Fitting a nanobody to a Bacillales spore coat protein

The nanobody covers a largely helical surface of a Bacillales spore coat protein, where a phenylalanine, a histidine and aliphatic side chains lie beside glutamates and a polar loop. All structures and binding effects here are computed, so they are plausible estimates rather than measurements.

Target sequence: MLLPSTDTGLLTSHLEAHDGLISTVKMHLKEVENPFLHHLLSVKLKTMQSHVSVMLEMIDPDKNDFSEVPPLEELSNSTSSEEKKQKAATEMEIHLALQAKATTQSMAMDNFISALKMKNPEVKTAHVEMALQQMQLLKEVTTFLKENEAEVTPFSNPDEQRKVLEHFRHMRRE

Starting nanobody: QVQLVESGGGLVQPGRSLRLSCAASGYTVSSGASAWYRQAPGKQRELVASILPLLGAAYADSVKGRFTISRDNGKNTVYLQMNSLKPEDTAVYYCNVASLRYWGQGTQVTVSS

Folding the sequences together gives this model.
Amino acid sequence: MLLPSTDTGLLTSHLEAHDGLISTVKMHLKEVENPFLHHLLSVKLKTMQSHVSVMLEMIDPDKNDFSEVPPLEELSNSTSSEEKKQKAATEMEIHLALQAKATTQSMAMDNFISALKMKNPEVKTAHVEMALQQMQLLKEVTTFLKENEAEVTPFSNPDEQRKVLEHFRHMRRE
Amino acid sequence: QVQLVESGGGLVQPGRSLRLSCAASGYTVSSGASAWYRQAPGKQRELVASILPLLGAAYADSVKGRFTISRDNGKNTVYLQMNSLKPEDTAVYYCNVASLRYWGQGTQVTVSS
Repeated sequence: MLLPSTDTGLLTSHLEAHDGLISTVKMHLKEVENPFLHHLLSVKLKTMQSHVSVMLEMIDPDKNDFSEVPPLEELSNSTSSEEKKQKAATEMEIHLALQAKATTQSMAMDNFISALKMKNPEVKTAHVEMALQQMQLLKEVTTFLKENEAEVTPFSNPDEQRKVLEHFRHMRRE
Repeated sequence: QVQLVESGGGLVQPGRSLRLSCAASGYTVSSGASAWYRQAPGKQRELVASILPLLGAAYADSVKGRFTISRDNGKNTVYLQMNSLKPEDTAVYYCNVASLRYWGQGTQVTVSS
């Protein structure tokens, strides 16, 4: 099927970004010994590969349809734990996780932005799903960092929250 | 303070099943990574199965298809269902939560004729 030129341009940009990032994650996986980080990055890799597969079907002019984005659970279930060593995360592995956090966040933003601009409704919907998958990966990376004491989440106090609530409560009145 | 209490180990014949339990207190098992490790005499401790909060489970090749890791969030407990047990599965099994941070004391599984 033919796509609006806007959609083809956005797909090209995403495919270029995936080309570089897939290569990078493959290289990082060779160095990772922590089993939880290895599992997480493996799912990230398979997620990016699944998105590329769907995008290649979208851009093929001889196809009339494209596959649905596979659920993350399906991609995770196909991942094998090849790491047999008990290894706490090293400083290098923490840095790789921080990089994965940044790239996952950026890809989620880019997918949402593209979905707003895309004109084919099915291509638009697929990119929303791709963005939501990046958000799930982002939550997982953040959990990994927190469990390894590399993520800080300070909470506000009740008085600060009450002041905000009271200031904007008027919007609920007539 | 985090405490992990493992149970369900024992002596069983090859081909039988066991279910290991790891009850946690002071830590919510659904909020982070959980895993089962095992250590046979004279060998290094090895990962058997892990489960991530959102991304599901992963297994060592030696146990894939035979073992299942799961959680019961209402009981704050991690399980390892071990089917088709082999003598090679004989080891002390350790529960782990929070990505290698907290460990149980271990429970012995012995598979012997």

Numbering runs sequentially along each chain, not by an antibody scheme. At the start, all three binding loops (CDR1, CDR2 and CDR3) meet target Phe36. CDR2 also reaches target His39 and Glu140, while CDR1 and CDR3 hydrogen-bond to target Glu147. Each replacement is made in the current lead, the best nanobody so far.

Problem 1. Determine whether the Asn96→Gln mutant retains, exceeds or falls short of the starting design's predicted binding. Solution. It falls short. Asn96 in CDR3 only grazes target Phe36, yet with glutamine the nanobody has no reliable placement. The amide is preserved, so the extra length may be at fault, though so faint a contact explains little.

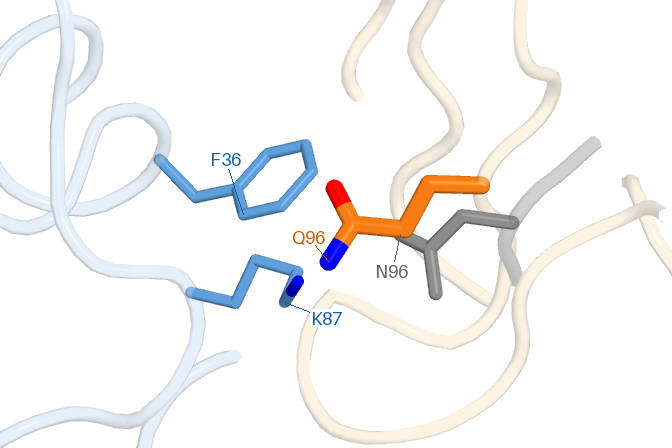
Asn96→Gln is shown with the old side chain gray, the new one orange and target Phe36 and Lys87 blue. Each close-up shows one of several predicted models, with close polar atoms joined by dashes; some don't hold up in repeat predictions, and the text doesn't count them.

Problem 2. Does Gly56→Ala do anything to predicted binding? Solution. Yes, it weakens it. Gly56 in CDR2 lightly brushes target His39 and Ser76, and the mutant's position on the target is uncertain. The loop may need a backbone shape that glycine adopts easily, or may lack room for a methyl group.

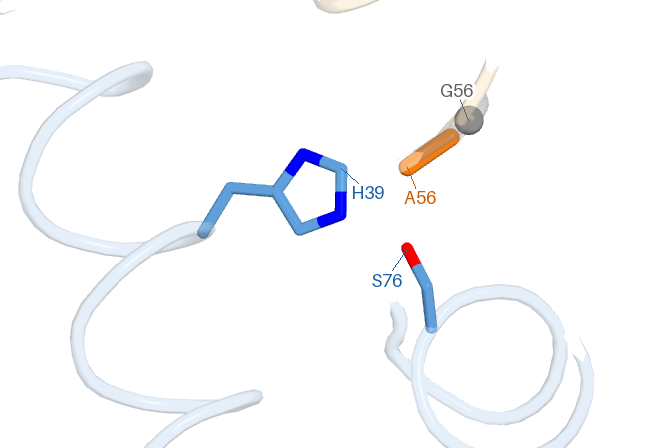
Gly56→Ala is laid onto the earlier design's pose beside target His39 and Ser76.

Problem 3. Does the Tyr27→Leu mutant retain less predicted affinity than the current lead? Solution. Yes, it retains less. Tyr27 in CDR1 hydrogen-bonds to target Glu147, whereas the mutant yields no dependable complex. Leucine's side chain cannot donate a hydrogen bond to a carboxylate, which plausibly accounts for the decline.

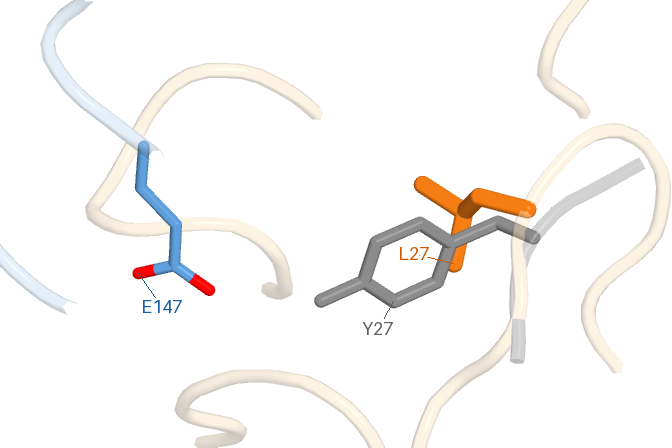
Tyr27→Leu appears with target Glu147.

Problem 4. If Leu100→Val were adopted, would it be worth keeping? Solution. No, modelled binding declines. Leu100 in CDR3 rests against target Phe36, Lys87 and Ala88, and with valine no clear binding arrangement emerges. Valine is also hydrophobic, but it is shorter and branches nearer the backbone, so it probably cannot span the same surface.

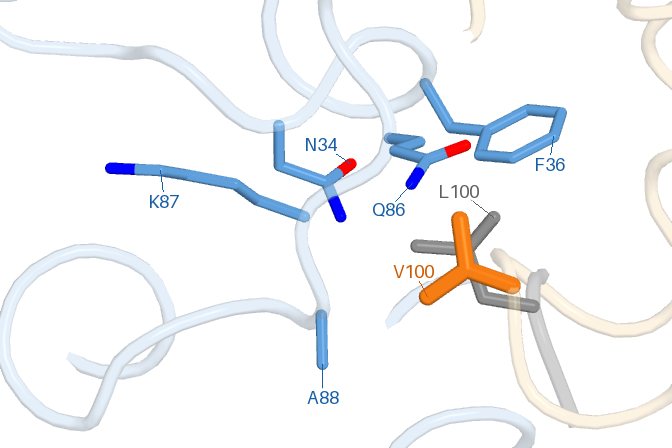
Leu100→Val is shown near target Phe36, Lys87 and Ala88.

Problem 5. Can the Ala35→Lys mutant be expected to out-bind the current lead? Solution. No, it falls short. Ala35 in CDR1 sets its methyl group against target Phe36, and the lysine mutant cannot be placed with confidence. A long, charged side chain likely fits poorly in this close, nonpolar contact.

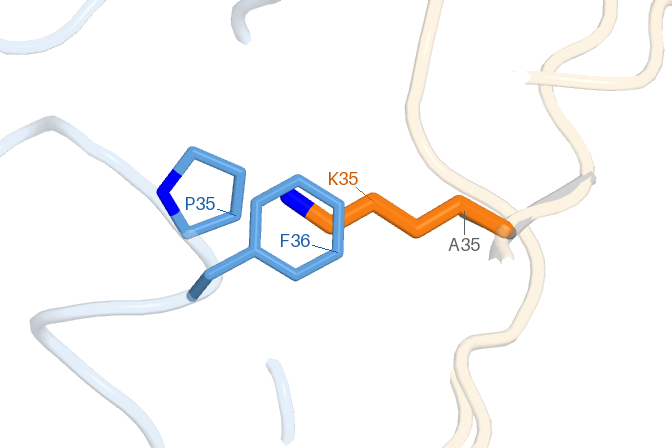
Ala35→Lys is overlaid on the earlier design's pose with target Pro35 and Phe36.

Problem 6. Determine whether the Leu55→Phe mutant retains, exceeds or falls short of the current lead's computed binding. Solution. It falls short. Leu55 in CDR2 nestles against target Val43, Leu137 and Glu140, with a backbone hydrogen bond to Ser76. The mutant finds no convincing fit, suggesting that this hollow accommodates a branched aliphatic group better than a broad, rigid ring.

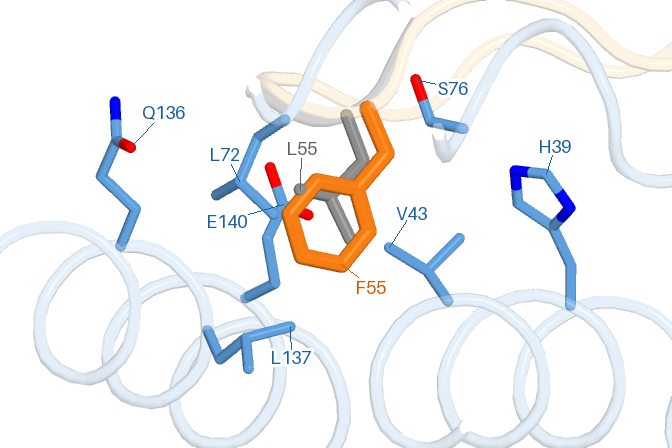
Leu55→Phe appears among target Val43, Ser76, Leu137 and Glu140.

Problem 7. Does Pro53→Val do anything to predicted binding? Solution. Yes, it strengthens it, and this mutant becomes the current lead. Pro53 in CDR2 leans on target Glu140. Valine keeps that contact, adds a backbone hydrogen bond to Glu140 and reaches target Thr143. Unlike proline, valine has a backbone NH to offer a carboxylate, a likely source of the gain. Elsewhere, binder Leu54, Ala98 and Leu100 gain contacts with target Gln136, Glu147 and Gln86, respectively.

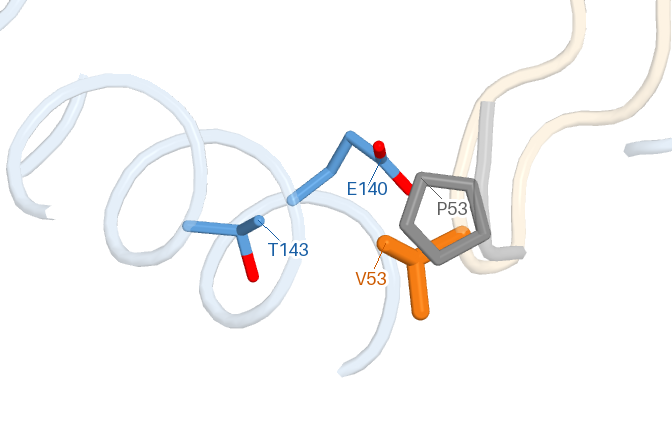
Pro53→Val is shown beside target Glu140 and Thr143.

Problem 8. Does the Leu52→His mutant retain less predicted affinity than the current lead? Solution. Yes, far less. Leu52 in CDR2 now lies against target His39, Leu40 and Glu140, and histidine leaves the complex poorly defined. A flat, polar ring is probably a poor substitute for leucine's hydrophobic fit between these helical residues.

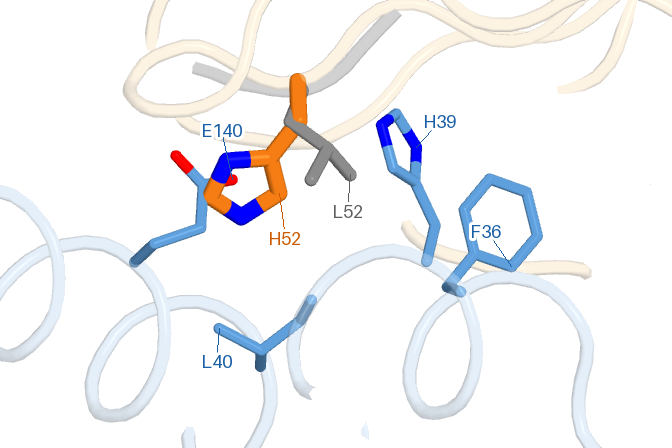
Leu52→His is laid onto the earlier design's pose among target Phe36, His39, Leu40 and Glu140.

Problem 9. If Leu52→Lys were adopted, would it be worth keeping? Solution. No, modelled binding declines sharply. Lysine could in principle pair with target Glu140, but no credible arrangement replaces leucine's contacts with His39, Leu40 and Glu140. Together with the histidine result, this suggests that the position needs nonpolar bulk despite the nearby acid.

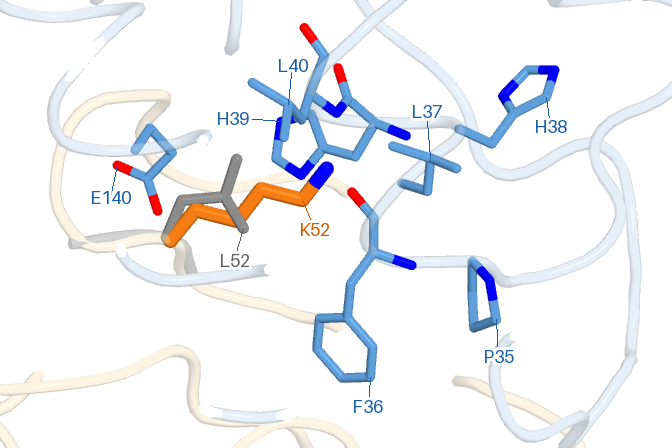
Leu52→Lys is overlaid on the earlier design's pose near target Phe36, His39, Leu40 and Glu140.

Problem 10. Can the Tyr59→Phe mutant be expected to out-bind the current lead? Solution. No, it roughly ties, and tyrosine stays. Tyr59 in CDR2 shares a backbone-to-backbone hydrogen bond with target Ser81, while phenylalanine merely skims Thr79 and Ser80. Binder Ser99 and Trp103 also lose their packing against target Glu147 and Gln86, respectively. The hydroxyl seems dispensable, although the contacts do not explain why these losses cost so little.

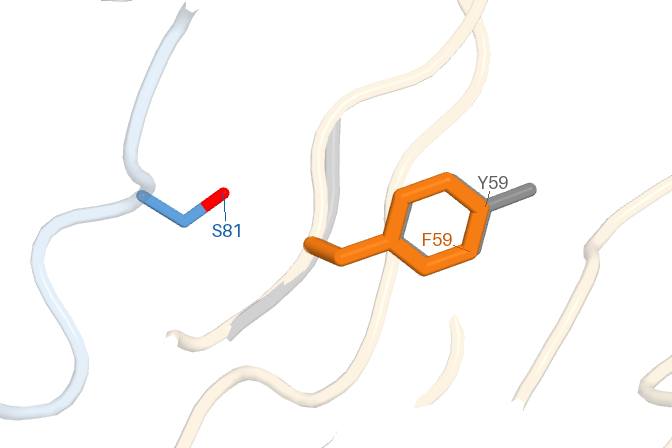
Tyr59→Phe appears with target Ser81.

Problem 11. Determine whether the Leu100→Arg mutant retains, exceeds or falls short of the current lead's computed binding. Solution. It falls far short. Binder Leu100 sits against target Phe36, Gln86 and Lys87, and with arginine the docking becomes unreliable. A positive charge near Lys87 may be unwelcome. Since valine also loses ground, both leucine's shape and its nonpolar character appear to matter.

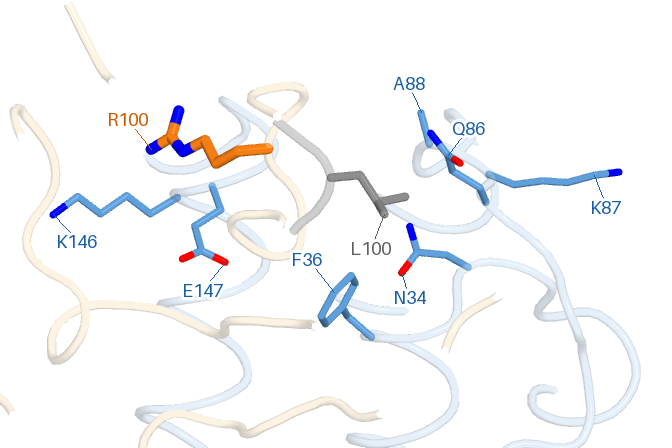
Leu100→Arg is laid onto the earlier design's pose near target Phe36, Gln86 and Lys87.

Problem 12. Does Ser99→Ile do anything to predicted binding? Solution. Yes, it weakens it greatly. Ser99 in CDR3 touches target Phe36 and Glu147 and hydrogen-bonds to the latter, whereas the mutant has no well-defined binding position. Isoleucine removes the hydroxyl and adds branched bulk, which may crowd the space between ring and carboxylate.

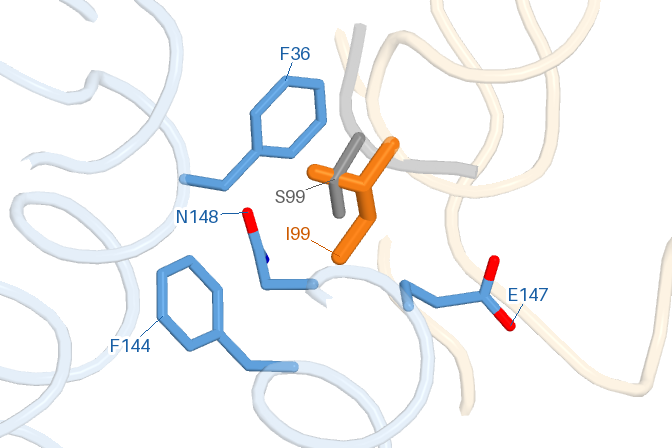
Ser99→Ile is shown with target Phe36, Phe144, Glu147 and Asn148.

Problem 13. Does the Ala57→Gly mutant retain less predicted affinity than the current lead? Solution. No, it retains about the same, and alanine stays. Ala57 in CDR2 scarcely meets target His39, Ser76 and Asn77, while glycine makes a backbone hydrogen bond to Asn77. Binder Tyr37 and Ser50 gain hydrogen bonds to target Lys85 and His39, but binder Ala33 and Leu55 lose theirs to Glu147 and Ser76. The gains and losses apparently cancel.

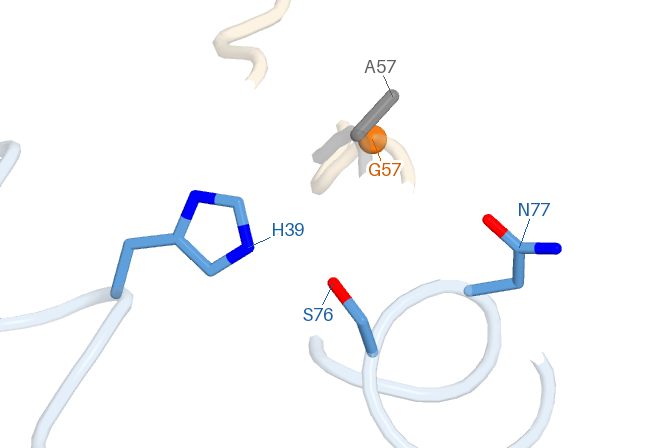
Ala57→Gly appears beside target His39, Ser76 and Asn77.

Problem 14. If Arg101→His were adopted, would it be worth keeping? Solution. Not especially; modelled binding barely changes, and arginine stays. Arg101 in CDR3 forms a salt bridge with target Glu149, whereas histidine makes no lasting contact. Binder Ala33 and Ser99 lose hydrogen bonds to target Glu147, and binder Ser50 gains one to His39. The bridge may be worth little, as is common where water competes for charged groups.

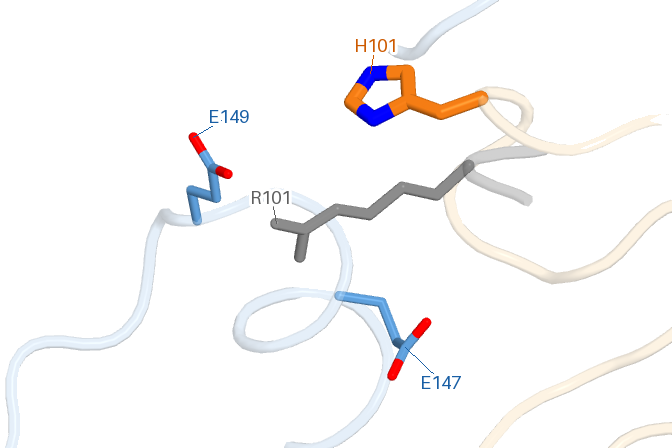
Arg101→His is shown with target Glu147 and Glu149.

Problem 15. Can the Ala98→Gly mutant be expected to out-bind the current lead? Solution. Yes, by a wide margin, and it takes over as the current lead. Ala98 in CDR3 presses on target Glu147, which glycine hardly touches. In the binder framework, Tyr37 gains a hydrogen bond to the backbone of target Lys85, while Glu46 and Leu47 meet target Glu83 and Ser81. Binder Ala33 loses its bond to Glu147, and Val53 its packing against Glu140 and Thr143. Removing the methyl group may let the nanobody settle toward the target's polar loop.

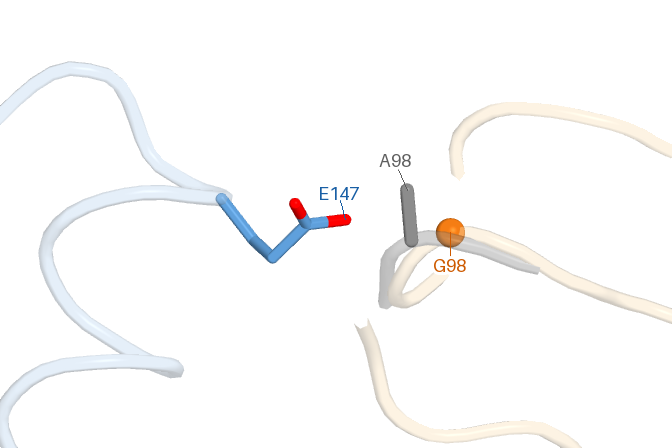
Ala98→Gly appears next to target Glu147.

Problem 16. Determine whether the Leu54→Phe mutant retains, exceeds or falls short of the current lead's computed binding. Solution. It far exceeds it and is carried forward. Leu54 in CDR2 lies against target Lys139, with a backbone hydrogen bond to Glu140. Phenylalanine keeps both and also packs against Glu140, perhaps because its ring covers more of these side chains' hydrocarbon stems. Binder Val53 regains target Thr143, and binder Tyr59 and Lys64 add hydrogen bonds to Ser81 and Thr79, although binder Ser50 and Leu55 lose theirs to Ser81 and Ser76.

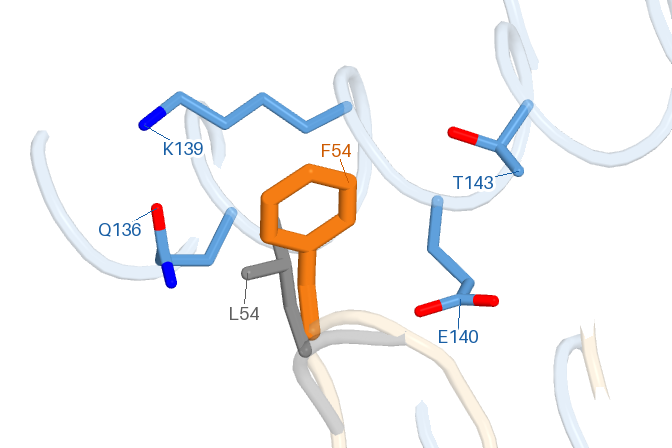
Leu54→Phe is shown among target Gln136, Lys139, Glu140 and Thr143.

Problem 17. Does Ala33→Arg do anything to predicted binding? Solution. Yes, it weakens it severely. Ala33 in CDR1 touches target Phe36. Arginine does too, adding a backbone hydrogen bond to Glu147. Despite further new contacts, binder Tyr27 and Ala35 lose their packing against target Glu147 and Phe36, and binder Tyr37 loses its bond to Lys85. The large side chain probably shifts the nanobody out of a better fit.

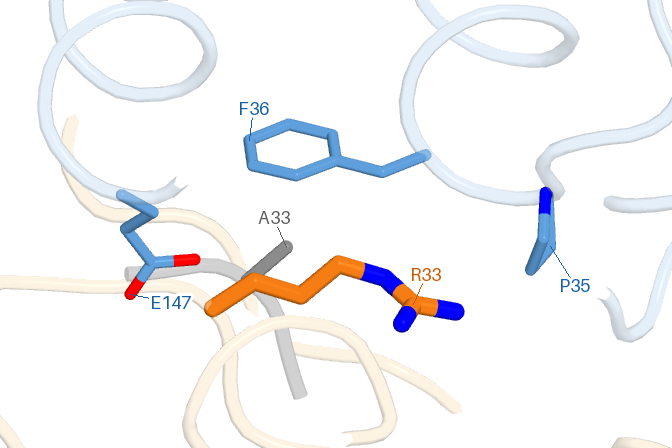
Ala33→Arg appears with target Pro35, Phe36 and Glu147.

Problem 18. Does the Ala57→Ile mutant retain less predicted affinity than the current lead? Solution. Yes, much less. Binder Ala57 now makes a backbone hydrogen bond to target Ser76, whereas isoleucine only brushes His39, Ser76 and Asn77. Binder Ser50 and Tyr59 lose hydrogen bonds to target His39 and Ser81, and binder Leu47 no longer rests on Ser81. Given that glycine is tolerated in an earlier lead, bulk is the likely difficulty.

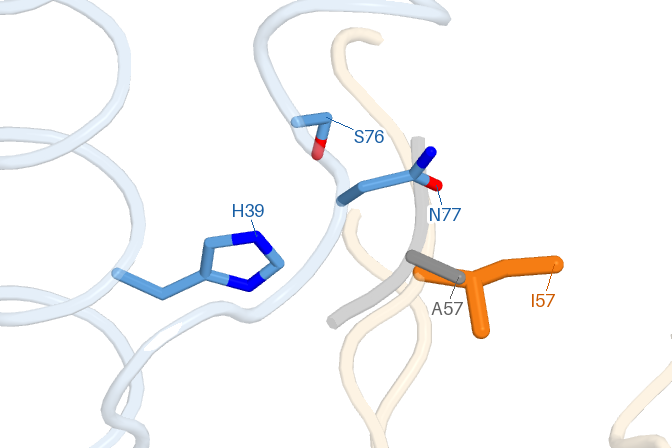
Ala57→Ile is shown beside target His39, Ser76 and Asn77.

The best design is Pro53→Val/Leu54→Phe/Ala98→Gly, which has a confidently modelled interface and is predicted to bind far better than the start.

Final nanobody: QVQLVESGGGLVQPGRSLRLSCAASGYTVSSGASAWYRQAPGKQRELVASILVFLGAAYADSVKGRFTISRDNGKNTVYLQMNSLKPEDTAVYYCNVGSLRYWGQGTQVTVSS

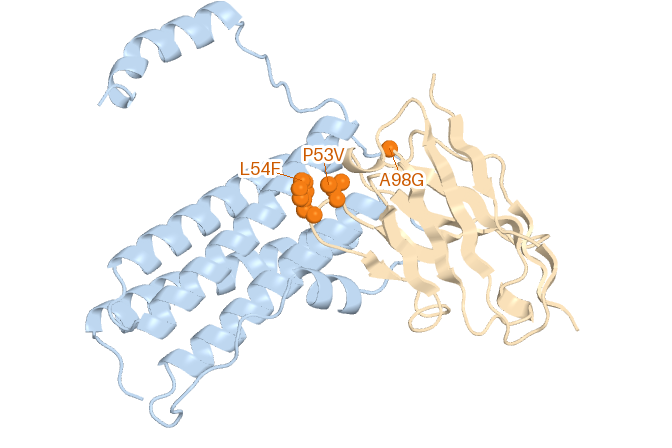
The whole final complex shows the target pale blue, the binder pale orange and the side chains that differ from the start as orange spheres.

The predictions favor a hydrophobic CDR2 stretch against the target's helices: leucine at binder positions 52 and 55, valine rather than proline at 53, and phenylalanine at 54, with the backbone hydrogen-bonding to target Glu140. Around target Phe36, they favor the binder's small Ala33, Ala35 and Ser99 together with Leu100. Near target Glu147, they prefer a hydrogen-bonding tyrosine at binder position 27 and glycine at 98, which may help the framework reach the target's polar loop.

They disfavor polar or charged replacements for binder Leu52, a shorter or charged side chain at 100, an aromatic ring at 55, and added bulk at 33, 35, 56, 57, 96 or 99. The binder's Tyr59 hydroxyl and Arg101 salt bridge appear to matter little. Although this surface is rich in glutamates, the positive charges tried all lower predicted binding, and close fit with backbone hydrogen bonds appears to serve it better.